The target is a DUF6950 family protein from Sphingomonadales.

Target sequence: MAGLVSDPVTAELRRWASEPFGLADDNCGLAVLAYVERALSTPAPAWLSVRLFGRRAARKMIRDRRAFIDASLLAMQQLGCAPTEHPLRGDVGLVDLDGSGLTACICLGNDRWAARGDRAVVIQSAEPAFAWRVPCPRP

Starting binder sequence: MLLILKFPIDENKIDENGRVKIEHKGKVYYVKPYIKNGKYMVEVELNEDGEKVPDIEEAEEIFDKYYLN

All structures and effects described here were computed rather than measured, and may not reflect real binding.

## Mutant 1: Y67E

All told, the Y67E mutant was predicted to bind far more strongly than the starting design. Binder Tyr67, in a loop near the C-terminus, had simply rested against target Ser125. Glutamate hydrogen-bonded to that serine and formed a salt bridge with target Arg112, which already paired with binder Asp64. An acid probably suited this polar, positively charged patch better than an aromatic ring. This mutant became the reference, the best design so far and the base for further edits.

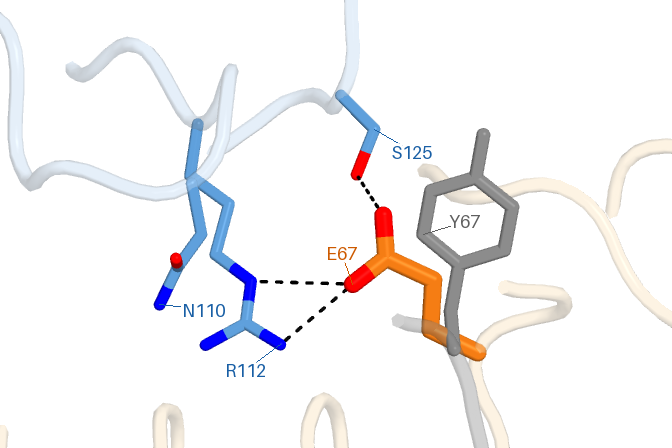
Y67E near target Asn110, Arg112 and Ser125, with the old side chain in gray, the new one in orange and target residues in blue. Dashes in these pictures mark polar contacts in a single prediction; the description keeps to bonds found in a majority of the models.

## Mutant 2: E57Y

The E57Y mutant looked like a wash in the prediction, and the reference stayed. Glu57, on the binder's helix, had formed a salt bridge with target Arg14, whereas tyrosine only grazed Arg14 and Thr10. Binder Ile56 gained a contact with that threonine. Either the salt bridge was worth little or the new packing made up for it.

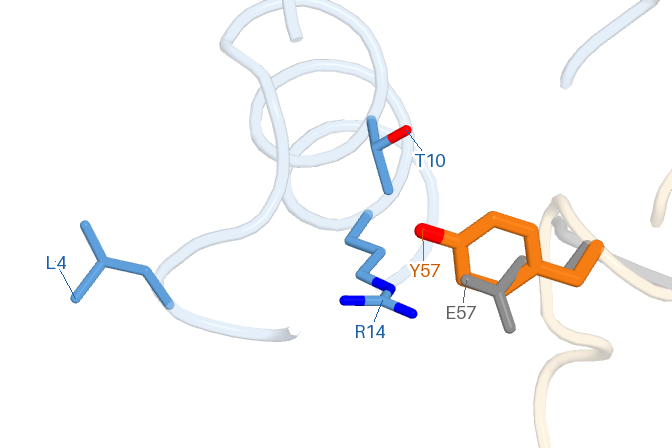
E57Y beside target Leu4, Thr10 and Arg14.

## Mutant 3: M1R/K6F/F63V

With M1R/K6F/F63V included, the binder was expected to fall far short of the reference. At the binder's N-terminus, arginine hydrogen-bonded to the backbone of target Ala17 and Glu19 but gave up methionine's packing against Arg119 and Ala120. Phe6 kept the strand's backbone pairing but could not replace lysine's hydrogen bond to target Asp98, and binder Tyr34 also lost hold of that residue. In the helix, Val63 no longer reached target Ile123 as phenylalanine had. Any of these losses could have contributed.

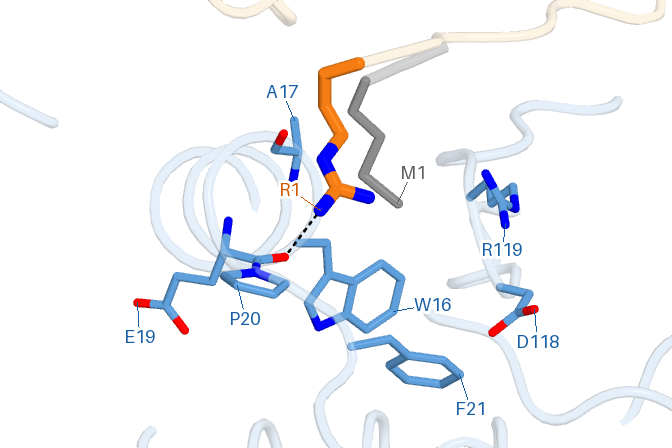
M1R among target residues including Ala17, Glu19 and Arg119.

## Mutant 4: E57R/A59S/F63V

Overall, the E57R/A59S/F63V mutant was predicted to bind far more weakly. It had no reliable placement on the target, so only the old contacts offered clues. Binder Glu57 had paired with target Arg14, which an arginine might repel. Binder Ala59 had brushed target Ile123, and Phe63 had lain against Ile123 and Arg112. F63V had now appeared in two poor mutants, though never on its own.

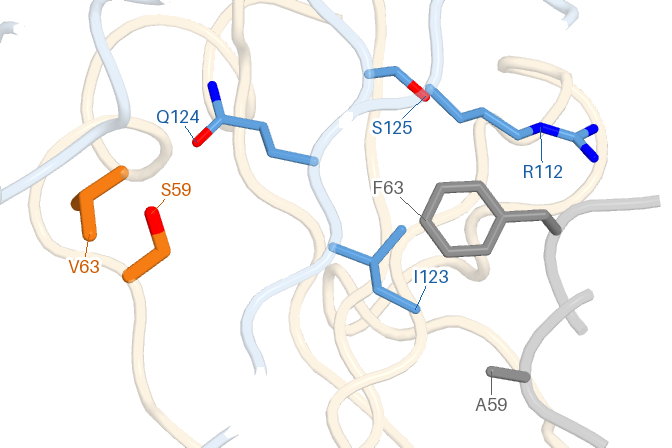
F63V and A59S near target Arg112, Ile123, Gln124 and Ser125, with the mutant laid onto the earlier design's pose.

## Mutant 5: K6P

The K6P mutant looked like a large step backward in the prediction. Lys6 belonged to the binder's first strand, which paired with a target strand to extend the sheet. Proline still touched target Val122 and Gln124, but the backbone hydrogen bonds to Ile123 and Ser125 disappeared. So did bonds to target Asp98 from position 6 and from binder Tyr34 and Lys36. Proline has no backbone NH to donate and fits poorly in strands, which probably explained much of the damage.

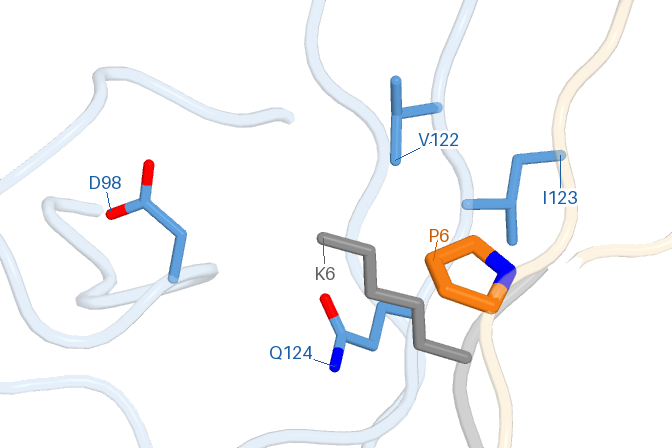
K6P beside target Asp98, Val122, Ile123 and Gln124.

## Mutant 6: L2I

With L2I in place, the binder was expected to track the reference closely, and the edit was not kept. Like leucine, isoleucine at this strand position leaned on target Ala120 and made a backbone hydrogen bond with Val121. The backbone bond to target Arg119 was lost, as was binder Val53's contact with target Ala17, at little apparent cost.

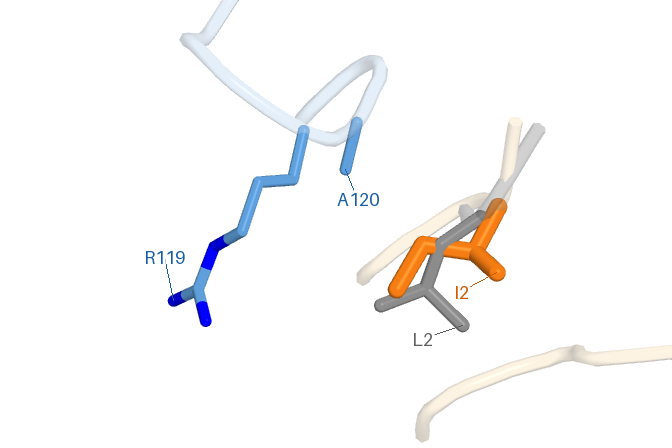
L2I next to target Arg119 and Ala120.

## Mutant 7: L3D/F7Q/E67Y

All told, the L3D/F7Q/E67Y mutant was predicted to bind far more weakly, and its position on the target was uncertain. Binder Leu3 had covered target Val121, a nonpolar surface unlikely to welcome aspartate, while Phe7 had only skimmed target Ser125. E67Y undid the first mutant's gain by removing the acid that paired with target Arg112. That reversal was a likely contributor, and the share of the other edits was unknown.

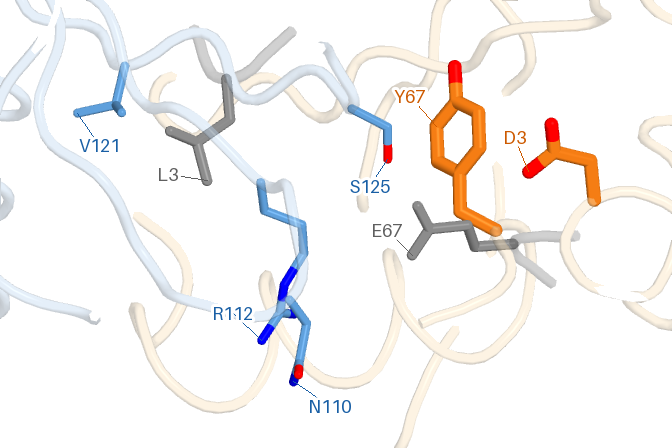
E67Y and L3D with target Asn110, Arg112, Val121 and Ser125.

## Mutant 8: M41S/D64G/E67Y

In the prediction, M41S/D64G/E67Y looked like a major setback. Binder Gly64 and Tyr67 could not make the salt bridges that the acids had formed with target Arg112, and glycine may also have loosened the helix. Binder Met41 had lightly touched target Asp98, Gln124 and Ser125, whereas serine made no lasting contact. Binder Tyr34 also let go of Asp98, although Lys6 traded its hydrogen bond there for a salt bridge. Leaving Arg112 without its acidic partners was a plausible cause.

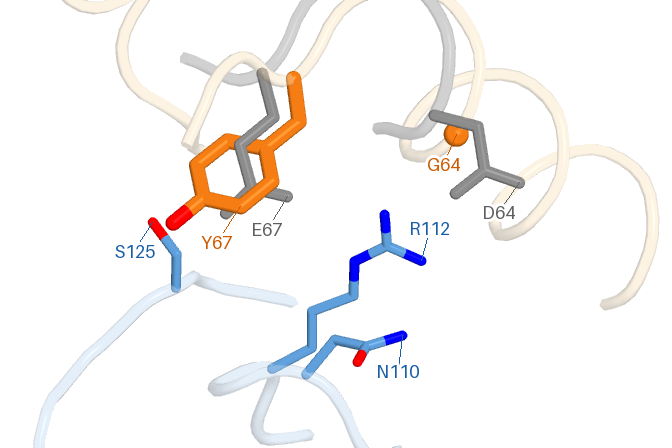
E67Y and D64G near target Asn110, Arg112 and Ser125.

## Mutant 9: L2Y/I4V/D55Y

Carrying L2Y/I4V/D55Y, the binder was expected to perform about as well as the reference, which was retained. Binder Tyr2 added side-chain contact with target Arg119, and Val4 touched target Val122 where isoleucine had touched Ala120. Both preserved their backbone pairing. Binder Asp55, in a loop, had only grazed target Arg14, and tyrosine found no stable partner. The strand seemed to tolerate different side chains here while its backbone bonds survived.

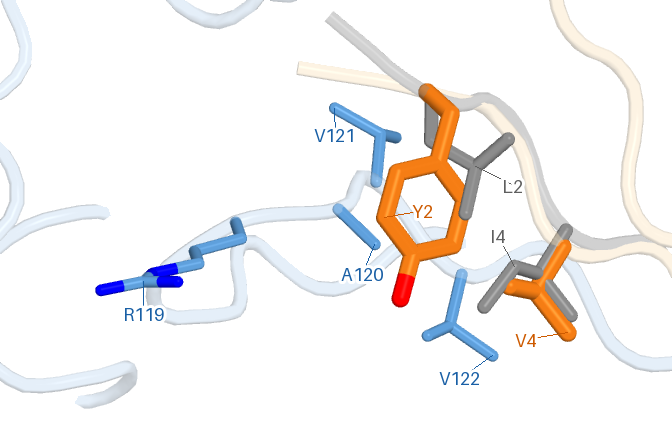
I4V and L2Y along target Arg119, Ala120, Val121 and Val122.

## Mutant 10: L3T/I4L/I56V

Taken together, L3T/I4L/I56V was predicted to weaken binding greatly. Binder Thr3 touched target Ile123 in place of Val121. Leu4 kept its backbone bonds but lost isoleucine's contact with target Ala120, and the smaller Val56 still met target Leu13. Further along the strand, binder Lys6 lost its backbone bond to target Ser125, and the bonds around target Asp98 rearranged. These modest edits may together have unsettled the strand pairing, but none could be singled out.

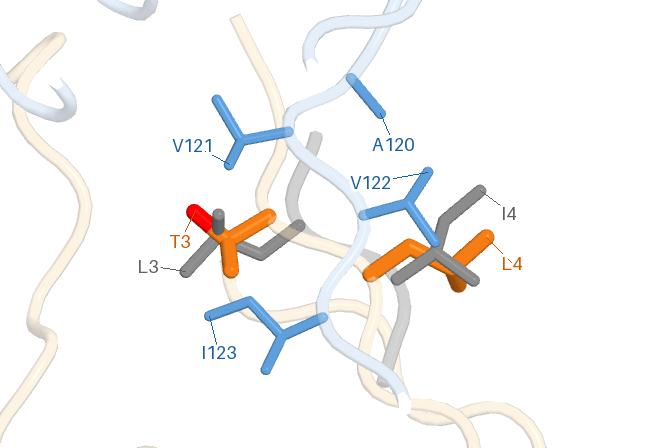
I4L and L3T along target Ala120, Val121, Val122 and Ile123.

## Mutant 11: L2V/L3I/V53P

The L2V/L3I/V53P mutant looked like a predicted improvement, and it became the reference. Binder Val2 stayed against target Ala120 but lost the backbone bond to Arg119, and Ile3 shifted from target Val121 to Ile123. Binder Pro53 showed no consistent contact, whereas valine had touched target Ala17 and Ser18. The contacts did not explain the gain. Valine and isoleucine favor strands and proline stiffens loops, so the binder may have held its shape better.

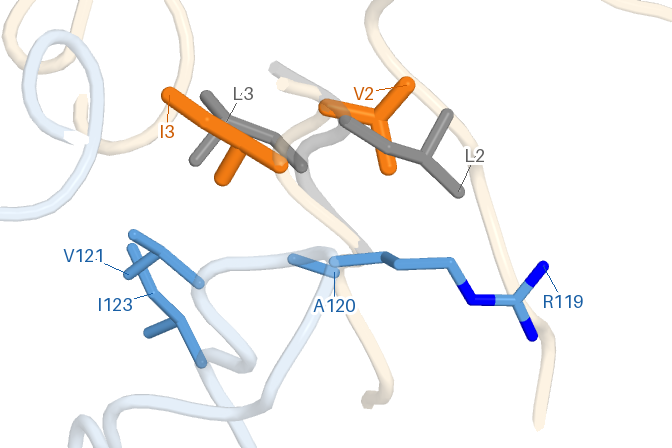
L2V and L3I beside target Arg119, Ala120, Val121 and Ile123.

## Mutant 12: L68K

With L68K included, the binder was expected to match the reference, and the edit was not carried forward. Neither leucine nor lysine engaged the target from the binder's C-terminal loop. Although it neighbored Glu67, this position seemed indifferent to the swap from nonpolar to charged.

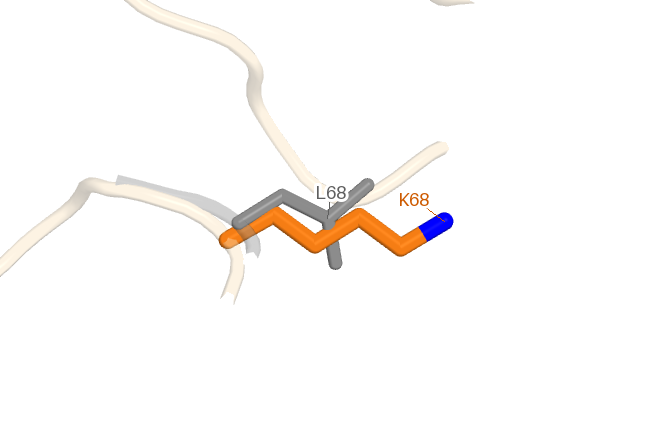
L68K, with no target residue close enough to be drawn.

## Mutant 13: N47P

On balance, the N47P mutant was predicted to bind more strongly, and it became the reference. Neither asparagine nor proline in this binder loop made lasting contact with the target. The new contact lay elsewhere, a backbone hydrogen bond between binder Met1 and target Ala17. Any benefit was therefore probably indirect, perhaps from proline restricting the loop, in contrast to its effect in the paired strand.

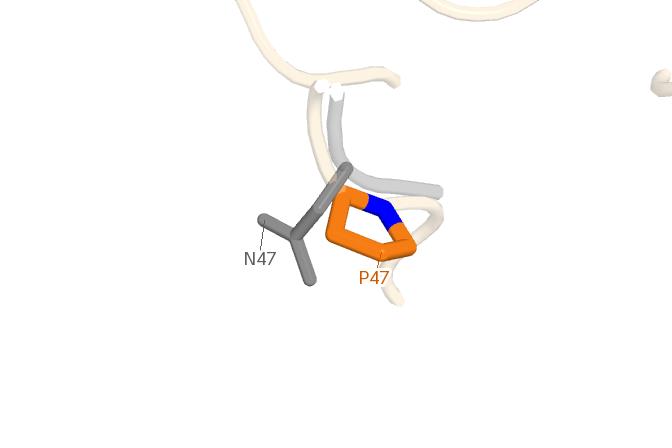
N47P, with no target residue near enough to be shown.

## Mutant 14: M1S/D55P/E67Y

The M1S/D55P/E67Y mutant looked far worse in the prediction. Binder Ser1 kept the backbone bond to target Ala17 but lacked methionine's reach to Arg119. Binder Asp55 formed a salt bridge with target Arg14 in the current reference, and proline removed it. Tyr67 again gave up the salt bridge to target Arg112 and the hydrogen bond to Ser125. This agreed with the earlier preference for glutamate there, though the other edits may have added to the loss.

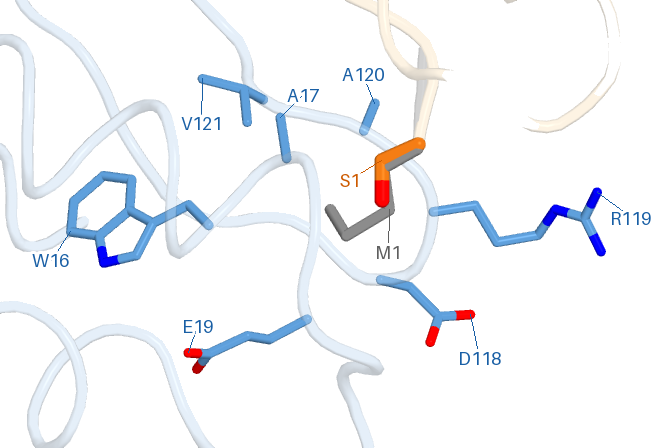
M1S among target residues including Ala17, Arg119 and Ala120.

## Mutant 15: P53I

With P53I in place, the binder was expected to underperform the reference. In the current reference, binder Pro53 had settled against Ala17 and Ser18 on the target's helix. Isoleucine touched target Arg14 instead, and binder Ile56 lost its own contact with that arginine. The bulkier side chain may have fitted this spot poorly and disturbed its neighbor.

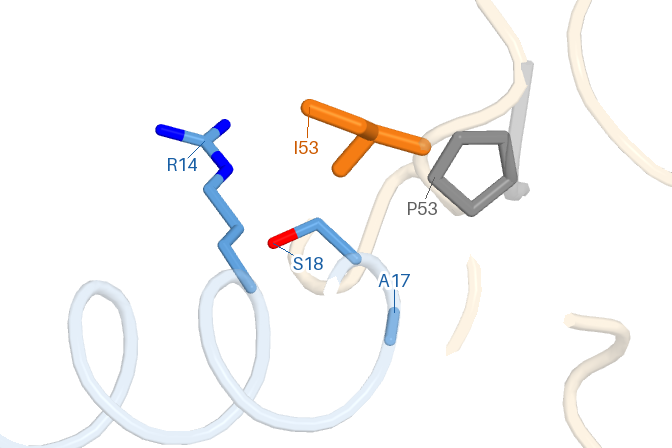
P53I beside target Arg14, Ala17 and Ser18.

## Mutant 16: P53A

All told, the P53A mutant was predicted to bind about as well as the reference, so proline stayed. Binder Ala53 kept the contact with target Ala17 and lost the one with Ser18. Read alongside P53I, this suggested that compactness mattered more here than proline's rigidity.

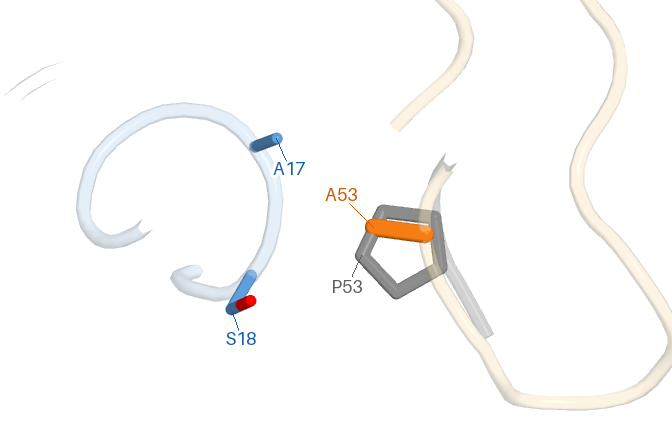
P53A next to target Ala17 and Ser18.

## Mutant 17: E60L

The E60L mutant looked like a predicted step backward. Glu60, on the binder's helix, had formed a salt bridge with target Arg89 while resting against Leu108. Leucine kept the Leu108 contact and reached target Ile123, but could not pair with the arginine. Other contacts shifted too, with binder Ile3 leaving Ile123 and Met1 losing its backbone bond to target Ala17. The added nonpolar contact apparently did not repay the lost charge pairing.

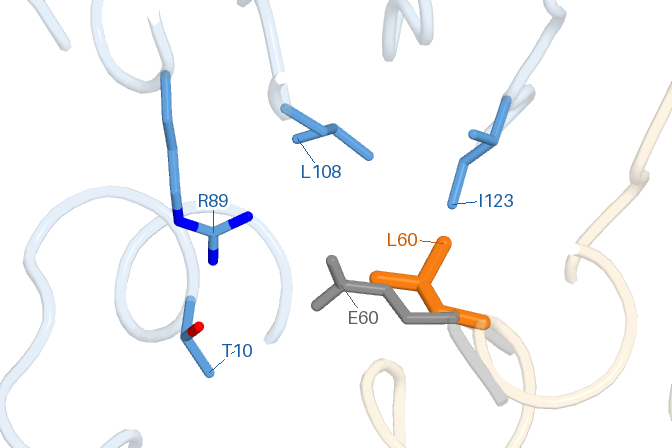
E60L among target Thr10, Arg89, Leu108 and Ile123.

## Mutant 18: L5D

With L5D included, the binder was expected to fall well below the reference. Leu5, in the binder's paired strand, had lain against target Ile123, and aspartate made no persistent contact. A charged group is costly to bury beside a nonpolar side chain, and aspartate is a poor strand former, so both packing and strand shape probably suffered.

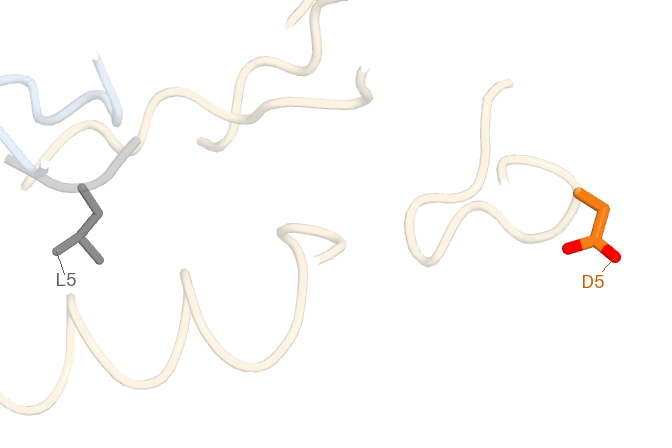
L5D, with the old binder laid onto the new pose and no target residue close enough to be drawn.

## The resulting design

The best design overall was mutant 13, which carried L2V/L3I/N47P/V53P/Y67E. It was predicted to bind far better than the starting design, with a confidently modelled interface.

Final binder sequence: MVIILKFPIDENKIDENGRVKIEHKGKVYYVKPYIKNGKYMVEVELPEDGEKPPDIEEAEEIFDKYELN

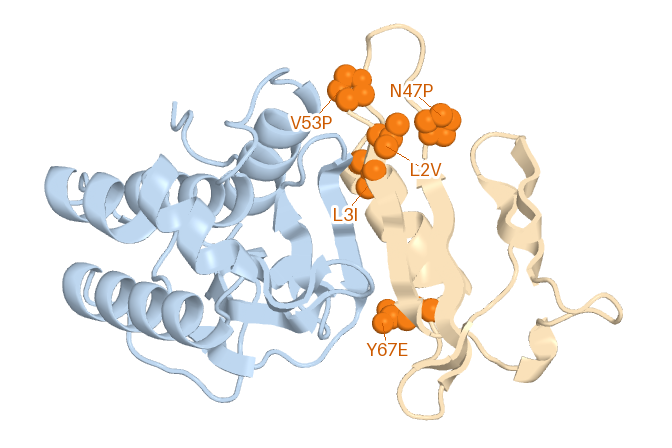
The whole final complex, with the target in pale blue, the binder in pale orange and side chains that differ from the start as orange spheres.

The predictions favored a binder whose first strand paired with the target backbone at Val121, Ile123 and Ser125. Binder Ile3 and Leu5, together with Phe63 from the helix, made nonpolar contact with target Ile123, while Met1 and Ile4 covered target Ala120. Position 2 accepted several aliphatic or aromatic side chains. Binder Lys6, Tyr34 and Lys36 supplied polar partners for target Asp98.

Around that core, the predictions favored acids facing the target's arginines, most clearly binder Glu67 at Arg112, alongside Asp64, and Glu60 at Arg89. Binder Asp55 and Glu57 paired with target Arg14, though each could be replaced by tyrosine in an earlier reference with little change. They also favored a compact residue at binder position 53 and proline at 47, away from the interface.

The clearest things to avoid were proline at binder position 6, aspartate at 5, isoleucine at 53, and trading the glutamates at 60 or 67 for uncharged, greasier side chains. Shrinking Phe63 or making position 3 polar also looked risky, but those edits were seen only in combination with others.